The target was Lumazine-binding protein from Hyphomicrobiales; the chain shown may be only one domain of it. Every structure and every verdict in this notebook was computed, reflecting predicted interface quality, and no experiment stands behind any of them.

Target sequence: MRMSNGAEMEAIAGVMADYFRALYEGDTALFAAIFHPDARLYTVAKDQPAGAETVTVIDLPAYLEIVANRQAPAAVSAPRLERILSIDVPTPVTAHVRVQERFFTRFFTDELTLVKANGSWKIVSKVWDFELLAD

The site mixed greasy and charged surface. Strands supplied T43, T56, F103, R106, F108, W128, F130 and L132. Helices added I66, N69, A74, A75 and V76. Loops contributed A45 to D47, R70, Q71, S77 to P79, F104, T105 and the chain end, L133 to D135.

The binder was a nanobody, numbered straight along its chain. Each mutant was built on the reference, meaning the best design so far, which at first was this one.

Starting binder sequence: QVQLQESGGGSVQAGGSLRLSCVASGSISNILAIDWYRQAPGKQRELVAGITIDGGTNYGDFVKGRFTISRDNAKNTVYLQMDSLKPEDTAVYYCAADVERGGVESIFYWGHGTQVTVSS

Structure prediction before any mutation:
Amino acid sequence: MRMSNGAEMEAIAGVMADYFRALYEGDTALFAAIFHPDARLYTVAKDQPAGAETVTVIDLPAYLEIVANRQAPAAVSAPRLERILSIDVPTPVTAHVRVQERFFTRFFTDELTLVKANGSWKIVSKVWDFELLAD
Amino acid sequence: QVQLQESGGGSVQAGGSLRLSCVASGSISNILAIDWYRQAPGKQRELVAGITIDGGTNYGDFVKGRFTISRDNAKNTVYLQMDSLKPEDTAVYYCAADVERGGVESIFYWGHGTQVTVSS
């Protein structure tokens, strides 16, 4: 029997709160806890000519290394803006979440795919883009 | 590697003006934004203003229209015009650059800072 969508949406919102906190604090251990070990992250590389765009693909270990070696926003009390745009739970074990977050001058939109296994929701895919903040 | 050098700090009376400069050099092609932060004694560093490569600007709430950030791309220089200065603006002002590497990395470089002192 399937759990109610309300309970699953609350659980997934909790994972997103951890995701936002991990981004702000640069918390690699927390990222490792909420991402599936085989997760993949994708974005279209910036400043490429139209028709010659490339897709950057990184795995979780590479992402954790990036996080560990970059400036955490929390260390400089950087401005913070985060929001969940949608949570979609079409099956008992699959979900899609769209979020937005500020990271310094970058405003990200993330498409996150999650799976539920062994009683917990894990992010298996992040597809993202950003725009630079304007006035 | 990116190097940032601030200048233009000093002492002024309340109500006065100062113009800070931040000159970027080195591997500057991947700079996405240059920001000004400040740190008063015993306080955390806080955002004053930022300007992006596209010319977008943003300001800390305490600025309230008193400061203006601008960029001269030909000189690789970002300016902070500070008007109507108050004693609470006394701080070390740091220039910082947000540099993209490999499409996914953010490397944040800091200048050495310049002292601004506002007397009542």
């Amino acid at each position: 029997m399937r759990m109610s969508n309300g309970a699953e949406m609350e659980a997934i919102a909790g994972v997103m709160a951890d995701y936002f906190r991990a981004l702000y604090e640069g918390d690699t251990a927390l990222f490792a806890a909420i991402f599936h070990p085989d997760a993949r992250l994708y974005t279209v590389a910036k400043d490429q000519p139209a028709g010659a765009e490339t897709v950057t693909v990184i795995d979780l270990p590479a992402y954790l290394e990036i996080v560990a070696n970059r400036q955490a926003p929390a260390a400089v009390s950087a401005p913070r803006l985060e929001r969940i745009l949608s949570i979609d739970v079409p099956t008992p074990v699959t979900a899609h979440v769209r979020v937005q977050e500020r990271f310094f001058t970058r405003f990200f939109t993330d498409e996150l795919t999650l799976v539920k296994a062994n009683g917990s929701w894990k992010i298996v895919s992040k597809v993202w883009d950003f725009e630079l903040l304007a006035d | 590697q990116v190097q940032l050098q601030e200048s233009g700090g000093g002492s002024v009376q309340a109500g006065g003006s100062l113009r800070l400069s931040c000159v970027a050099s080195g591997s500057i092609s991947n700079i996405l934004a240059i920001d000004w932060y400040r740190q008063a004694p015993g306080k955390q560093r806080e955002l004053v203003a930022g300007i992006t490569i596209d010319g977008g600007t943003n300001y800390g709430d305490f600025v309230k229209g008193r400061f203006t950030i601008s960029r001269d791309n030909a000189k690789n220089t970002v300016y902070l015009q500070m008007d109507s200065l108050k004693p609470e603006d006394t701080a070390v002002y740091y220039c910082a650059a947000d540099v993209e590497r490999g499409g996914v990395e953010s490397i944040f470089y800091w200048g050495h800072g310049t002292q601004v002192t506002v007397s009542s």

## Mutant 1: F108->P

The model said F108->P left the interface about as good as before. Binder F108, in CDR3, had packed on target Q71 and F104. P108 kept Q71 but lost F104. Nearby, binder Y37 picked up F104 and E100 formed a salt bridge with R106, while E105 lost I66. These gains may have offset the losses. The reference stayed as it was, with F108.

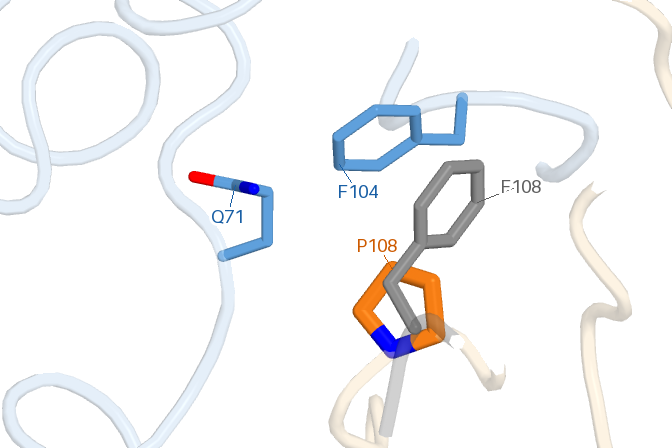
Close-up of F108->P with target residues Q71 and F104; the old side chain is gray, the new one orange and the target's residues blue. Only one of the repeated predictions is pictured each time, with dashes for its possible hydrogen bonds; the text goes by what most predictions agree on, which may be fewer bonds.

## Mutant 2: N58->Y, E105->V, I107->P

With N58->Y, E105->V and I107->P applied together, predicted binding went up. In CDR2, N58 had hydrogen-bonded to target R102; Y58 packed on T105 instead. In CDR3, E105 had packed on I66, while V105 packed on R70, F103, R106 and F108. Position 107 went from no steady contact to a light touch on N69 and R70. A nonpolar valine probably suited the two phenylalanines better than a charged glutamate, but the three changes came together and the credit can't be divided. All three were carried forward.

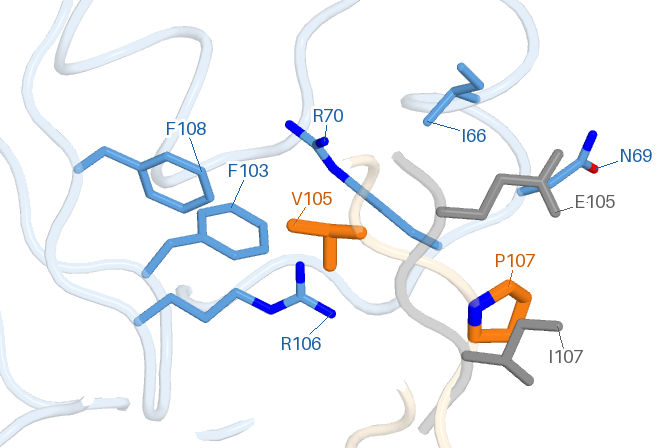
Close-up of E105->V and I107->P with target residues I66, N69, R70, F103, R106 and F108.

## Mutant 3: G103->V

With G103->V made, binding was predicted to be far poorer. G103, in CDR3, had no side chain, and its backbone hydrogen-bonded to target W128. V103 packed on T56 and I58, but that hydrogen bond was gone. Binder Q44 also lost its contacts with A74 and A75, and E100 its hydrogen bond to the backbone of K46. The likely reason is that the added bulk was incompatible with the close backbone contact. The reference kept G103.

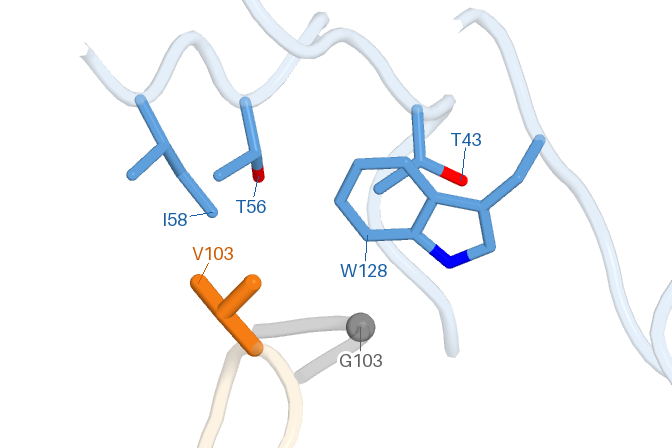
Close-up of G103->V with target residues T43, T56, I58 and W128.

## Mutant 4: T52->F, G103->T

On this prediction, T52->F with G103->T would make binding much weaker. T52, in CDR2, had packed on target L132, and G103 had held W128 through its backbone. With both changed, the model could not settle the binder on the target, so there were no new contacts to read. Both side chains were larger than the ones they replaced, and crowding is a fair guess, though the pair can't be separated. Neither change was kept.

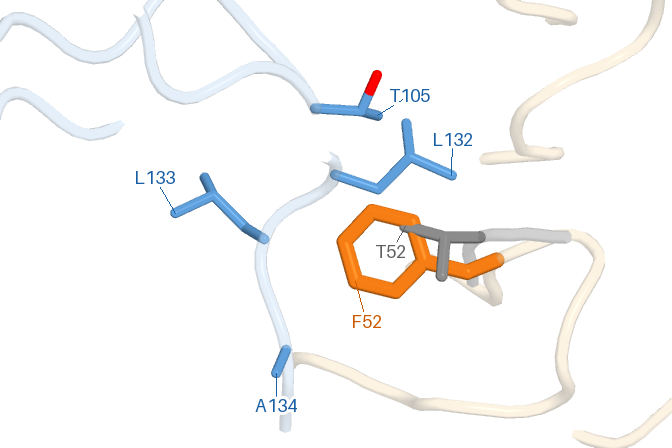
Close-up of T52->F with target residues T105, L132, L133 and A134.

## Mutant 5: G103->Q

Judged against the reference, G103->Q conferred greatly diminished predicted binding. This was a single change at the glycine whose backbone bonded to W128, and again no reliable placement came out. Glutamine is long and polar where the reference had no side chain at all, so added size is the likeliest problem. G103 stayed.

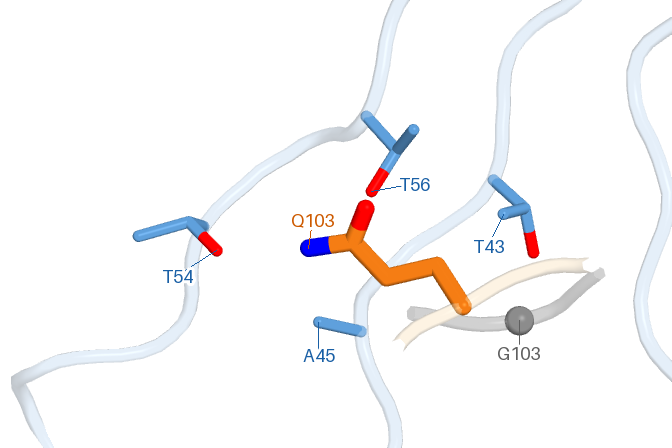
Close-up of G103->Q with target residues T43, A45, T54 and T56.

## Mutant 6: D98->G, G102->D, S106->A

The model said D98->G, G102->D and S106->A together badly weakened the interface. All three sit in CDR3. D98 had paired with target R106 through a salt bridge and had hydrogen-bonded to T105; G98 held nothing steadily. G102 had used its backbone to bond to D47 and T56. In the mutant the binder sat elsewhere on the target, with D102 near R21 and A106 near A13 and A17. Losing the negative charge opposite R106 may have helped unseat it, but the changes were not tested apart. None was kept.

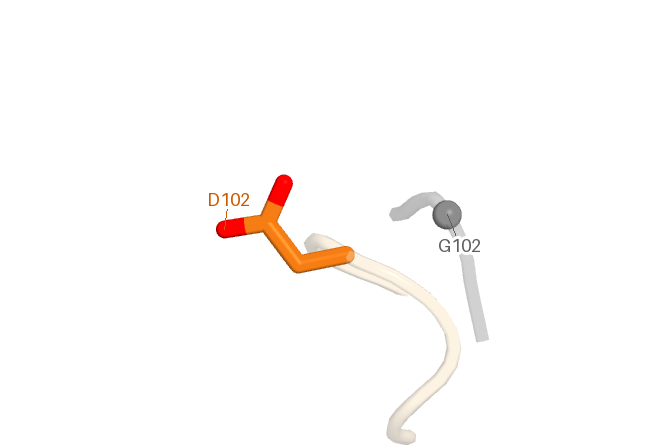
Close-up of G102->D, with the old binder laid onto the new pose and no target residue close enough to be drawn.

## Mutant 7: D54->Y, E100->D

With D54->Y and E100->D applied, predicted binding went up. In CDR2, D54 had only grazed target L132, whereas Y54 packed on L132 and A134. In CDR3, E100 had a salt bridge with R106 and contacts with K46, but sat close to the like charge of D47; the shorter D100 made only light contact with D47 and R106. T52 gained packing on T105 and L133 and a hydrogen bond to the backbone of L133. Some bonds were lost, including those from Q44 to S77 and the A74 backbone. Tyrosine's larger, aromatic surface probably suited the nonpolar chain end, though the two changes share the result. Both were carried forward.

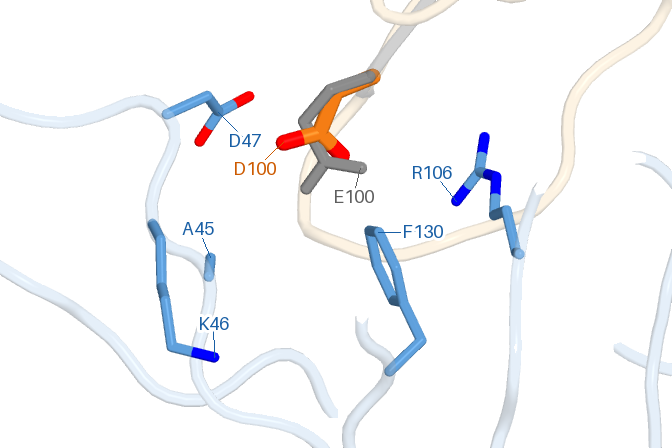
Close-up of E100->D with target residues A45, K46, D47, R106 and F130.

## Mutant 8: G56->N

With G56->N made, binding was predicted to be poorer. G56, in CDR2, had lain lightly against target L133, A134 and D135. N56 packed on A134, but neighboring T52 lost its packing on T105 and L133 and its hydrogen bond to the L133 backbone. A side chain at 56 probably pushed this tight stretch out of place. The reference kept G56.

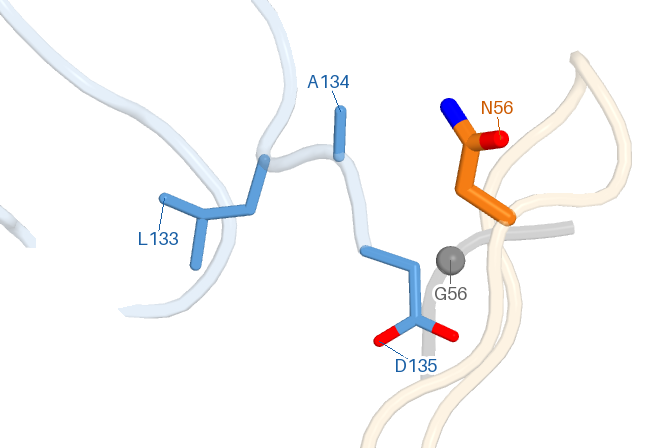
Close-up of G56->N with target residues L133, A134 and D135.

## Mutant 9: A33->L, D100->L, V105->Y

On this prediction, A33->L, D100->L and V105->Y would make binding much weaker. A33, in CDR1, had packed on target T105; D100 had touched D47 and R106; V105 had packed on R70, F103, R106 and F108. The model found no trustworthy arrangement for the mutant. All three new side chains were bulkier, which may have overfilled the interface, but no one change can be blamed. The reference was unchanged.

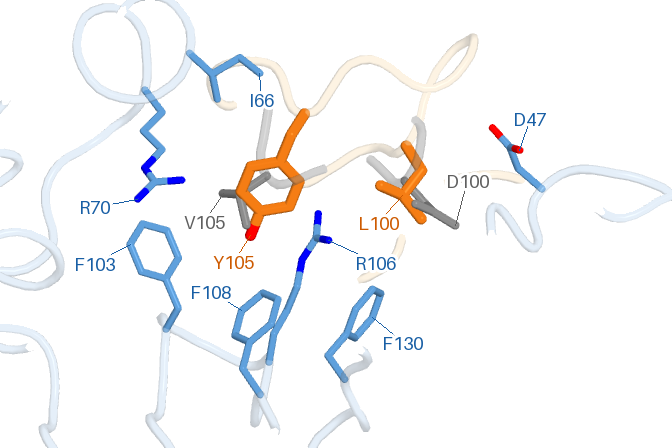
Close-up of V105->Y and D100->L, with the variant laid onto the earlier design's pose and target residues D47, I66, R70, F103, R106, F108 and F130.

## Mutant 10: Y58->W, D100->I, G103->L

Judged against the reference, Y58->W, D100->I and G103->L conferred greatly diminished predicted binding. Y58 had packed on target P79, T105 and L133; W58 kept P79, gained R102 and lost the other two. I100 packed on K46 and D47, setting a nonpolar side chain against charged ones. L103 packed on T56, I58, I66 and W128, yet the backbone bond to W128 was gone. As with valine, bulk at 103 may have cost more than its packing returned, though the other changes could share the blame. None was kept.

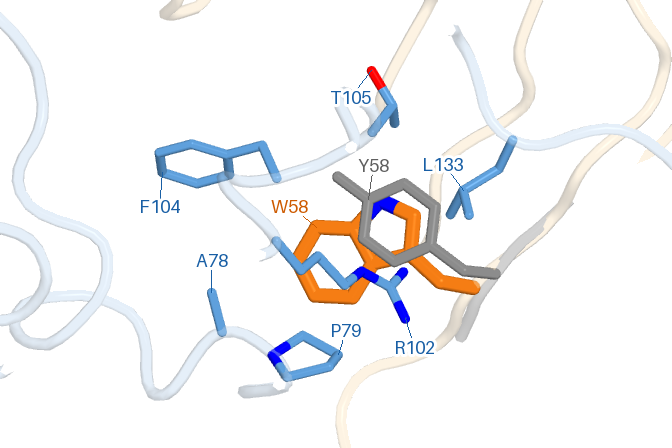
Close-up of Y58->W with target residues A78, P79, R102, F104, T105 and L133.

## Mutant 11: V105->S, F108->Y

The model said V105->S with F108->Y badly weakened the interface. S105 still packed on target R70 and F103 but lost R106 and F108. Y108 kept F104 and lost Q71. T52 also lost its packing on T105 and its bond to the L133 backbone. Serine is smaller and more polar than valine, a likely poor match for the phenylalanines, but the tyrosine came with it. V105 and F108 stayed.

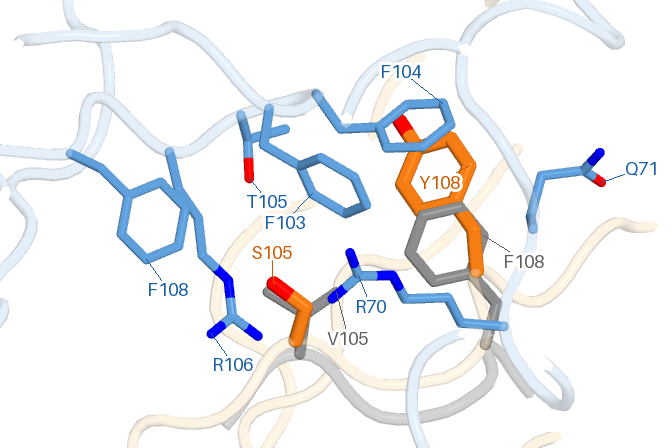
Close-up of V105->S and F108->Y with target residues R70, Q71, F103, F104, T105, R106 and F108.

## Mutant 12: Y58->L

With Y58->L applied, predicted binding went up. L58 kept the packing on target T105 and L133 and exchanged P79 for F104. Around it, Y37 gained F104, L47 gained A78, and Q44 gained a hydrogen bond to the backbone of A74. A compact, nonpolar leucine probably suited F104 and L133. This was a single change, so the gain belongs to it. L58 was carried forward.

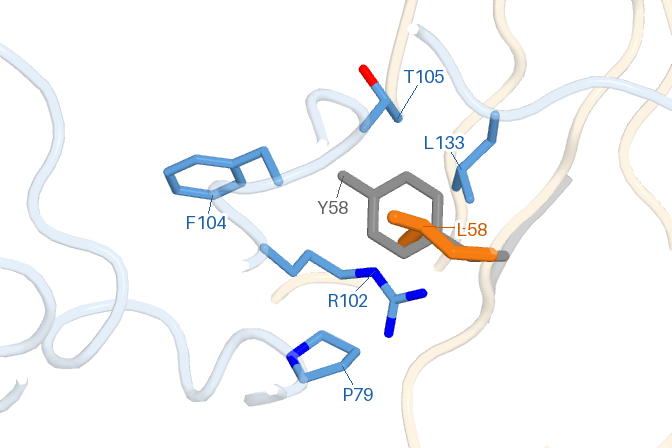
Close-up of Y58->L with target residues P79, R102, F104, T105 and L133.

## Mutant 13: G103->D, F108->D

With G103->D and F108->D made, binding was predicted to be poorer. D103 packed on target W128 but lost the backbone hydrogen bond to it. D108 held nothing steadily, where F108 had packed on Q71 and F104. L32 also lost F130. Charged aspartate is a poor substitute for phenylalanine against aromatic F104, though the share due to each change is unknown. Neither was kept.

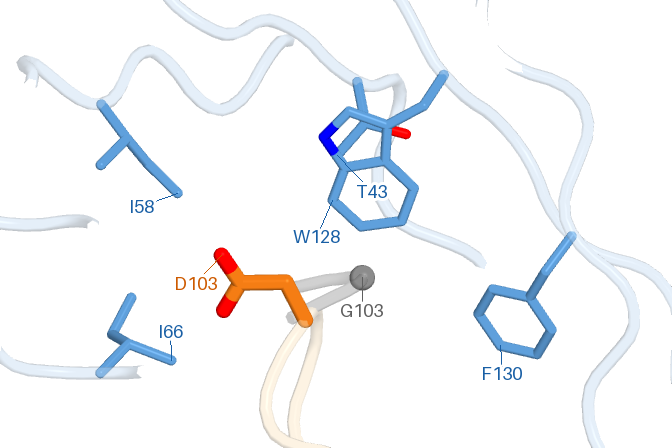
Close-up of G103->D with target residues T43, I58, I66, W128 and F130.

## Mutant 14: N30->K, Y59->E, G102->V

On this prediction, N30->K, Y59->E and G102->V would make binding weaker. In CDR1, K30 formed a new salt bridge with target D47. E59, in CDR2, touched P79 as lightly as Y59 had. V102 packed on T56 but lost the backbone bonds to D47 and T56, and neighboring G103 lost its bond to W128. The lost backbone bonds probably outweighed the new charge pair. The reference was unchanged.

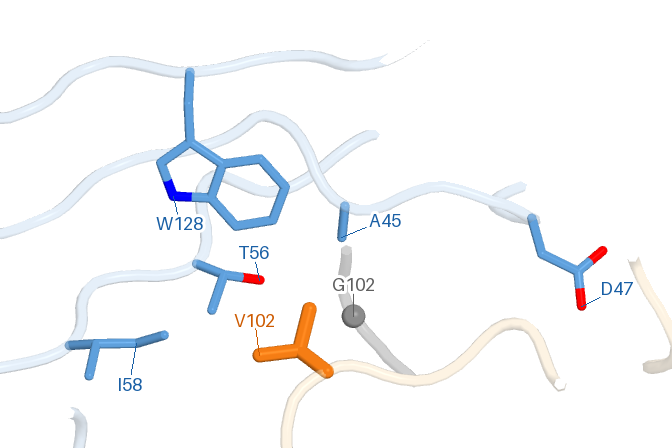
Close-up of G102->V with target residues A45, D47, T56, I58 and W128.

## Mutant 15: G50->Y, R101->Q, V105->I

Judged against the reference, G50->Y, R101->Q and V105->I conferred greatly diminished predicted binding. G50, in CDR2, had brushed target T105, and R101, in CDR3, had brushed D47. V105 had packed among R70, F103, R106 and F108. The mutant's placement was too uncertain to interpret. Replacing glycine with bulky tyrosine is one plausible cause, but nothing isolates it. None was kept.

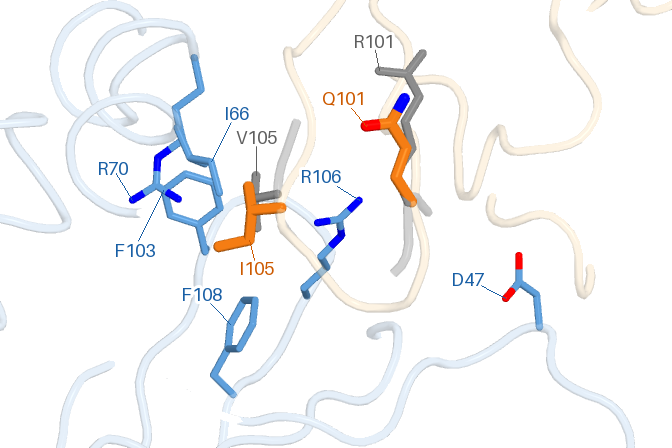
Close-up of V105->I and R101->Q with target residues D47, I66, R70, F103, R106 and F108.

## Mutant 16: D35->V, V104->E

The model said D35->V with V104->E weakened the interface. D35, in CDR1, had lightly touched target F104 and T105; V35 touched only T105. V104, in CDR3, had packed on I66 and bonded to R106 through its backbone. E104 kept I66, added W128 and formed a salt bridge with R70, but lost the bond to R106. A charged side chain against nonpolar I66 and W128 may have cost more than the salt bridge repaid. Both changes were dropped.

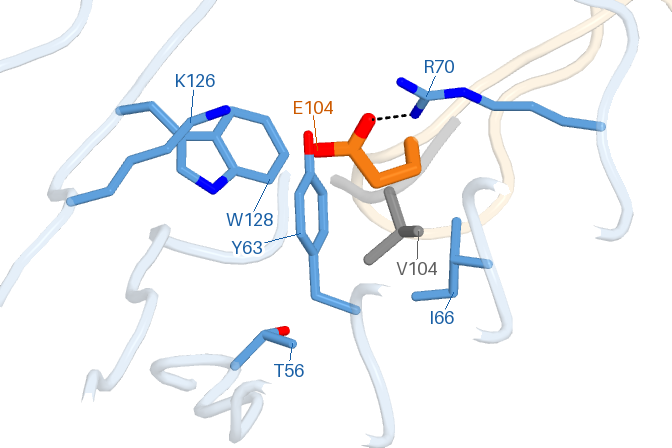
Close-up of V104->E with target residues T56, Y63, I66, R70, K126 and W128.

## Mutant 17: T52->N, R101->K

With T52->N and R101->K applied, predicted binding went down sharply. N52 kept target L132 and the hydrogen bond to the L133 backbone, and gained one to T105, but lost its packing on T105 and L133. K101 touched D47 as lightly as R101 had. Farther off, Y37 lost F104 and Q44 lost its bonds to the backbones of A74 and A75. Asparagine's extra polarity may have hurt the packing, but these contacts don't fully explain so large a drop. T52 and R101 stayed.

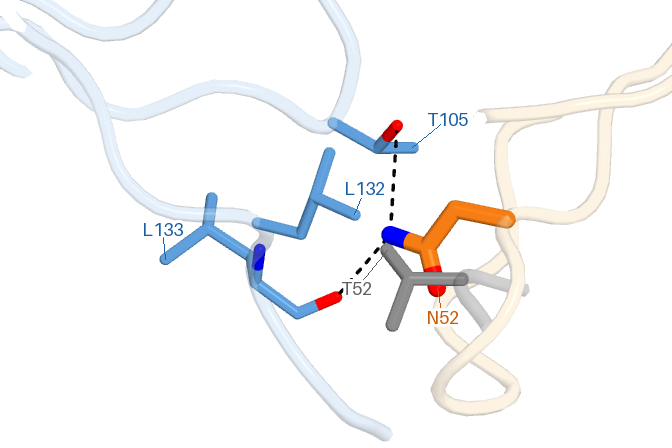
Close-up of T52->N with target residues T105, L132 and L133.

## Mutant 18: T52->D, G55->K, G56->D

With T52->D, G55->K and G56->D made, binding was predicted to be far poorer. T52 had packed on target T105, L132 and L133, G55 had lain near D135, and G56 had shared a backbone hydrogen bond with L133. No dependable pose emerged for the mutant. Putting charge beside L132 and L133 was probably unfavorable, but the three changes can't be told apart. The reference was unchanged.

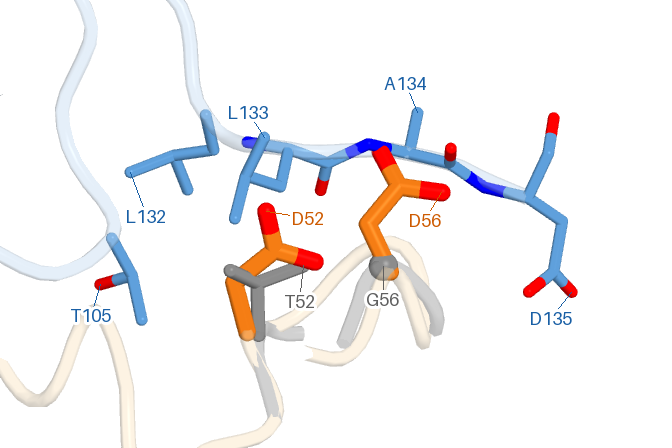
Close-up of T52->D and G56->D, with the variant laid onto the earlier design's pose and target residues T105, L132, L133, A134 and D135.

## The best design

The best design was therefore mutant 12. It differed from the start by D54->Y, N58->L, E100->D, E105->V and I107->P, and was predicted to bind far better, with a confidently modelled interface.

Final binder sequence: QVQLQESGGGSVQAGGSLRLSCVASGSISNILAIDWYRQAPGKQRELVAGITIYGGTLYGDFVKGRFTISRDNAKNTVYLQMDSLKPEDTAVYYCAADVDRGGVVSPFYWGHGTQVTVSS

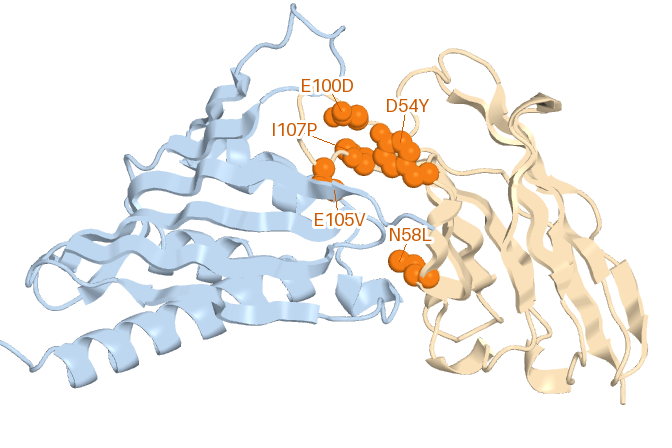
The whole final complex, with the target pale blue, the binder pale orange and the side chains that differ from the start shown as orange spheres.

## What this target wants from a binder

The predictions favor a compact nonpolar side chain at 58, where leucine met F104, T105 and L133; this is the best-supported gain, since it was tested alone. They also favor valine at 105, among R70, F103, R106 and F108. Serine, tyrosine and isoleucine there all came out far worse, but always with other changes.

Glycine is favored at 103, where the backbone bonds to W128. Five replacements all fared worse, two of them, valine and glutamine, as single changes. Glycine is also favored at 56, where asparagine alone was worse. At 102 it looks wise to keep glycine, whose backbone reaches D47 and T56, though its replacements were never tested alone.

Threonine at 52 appears worth keeping for its small side chain, which packs on L132 and L133 and bonds to the L133 backbone. Tyrosine at 54 adds packing on L132 and A134, and aspartate at 100 sits near both R106 and D47; they arrived together, so their shares remain open. D98, opposite R106, and nonpolar V104, against I66, look worth holding on the same cautious terms. Position 108 seems more forgiving: proline alone was about even with phenylalanine in the starting design.

The things to avoid are bulk at the glycines that lie against the target, and charge facing its nonpolar patches. A new salt bridge did not rescue a mutant that lost backbone bonds elsewhere.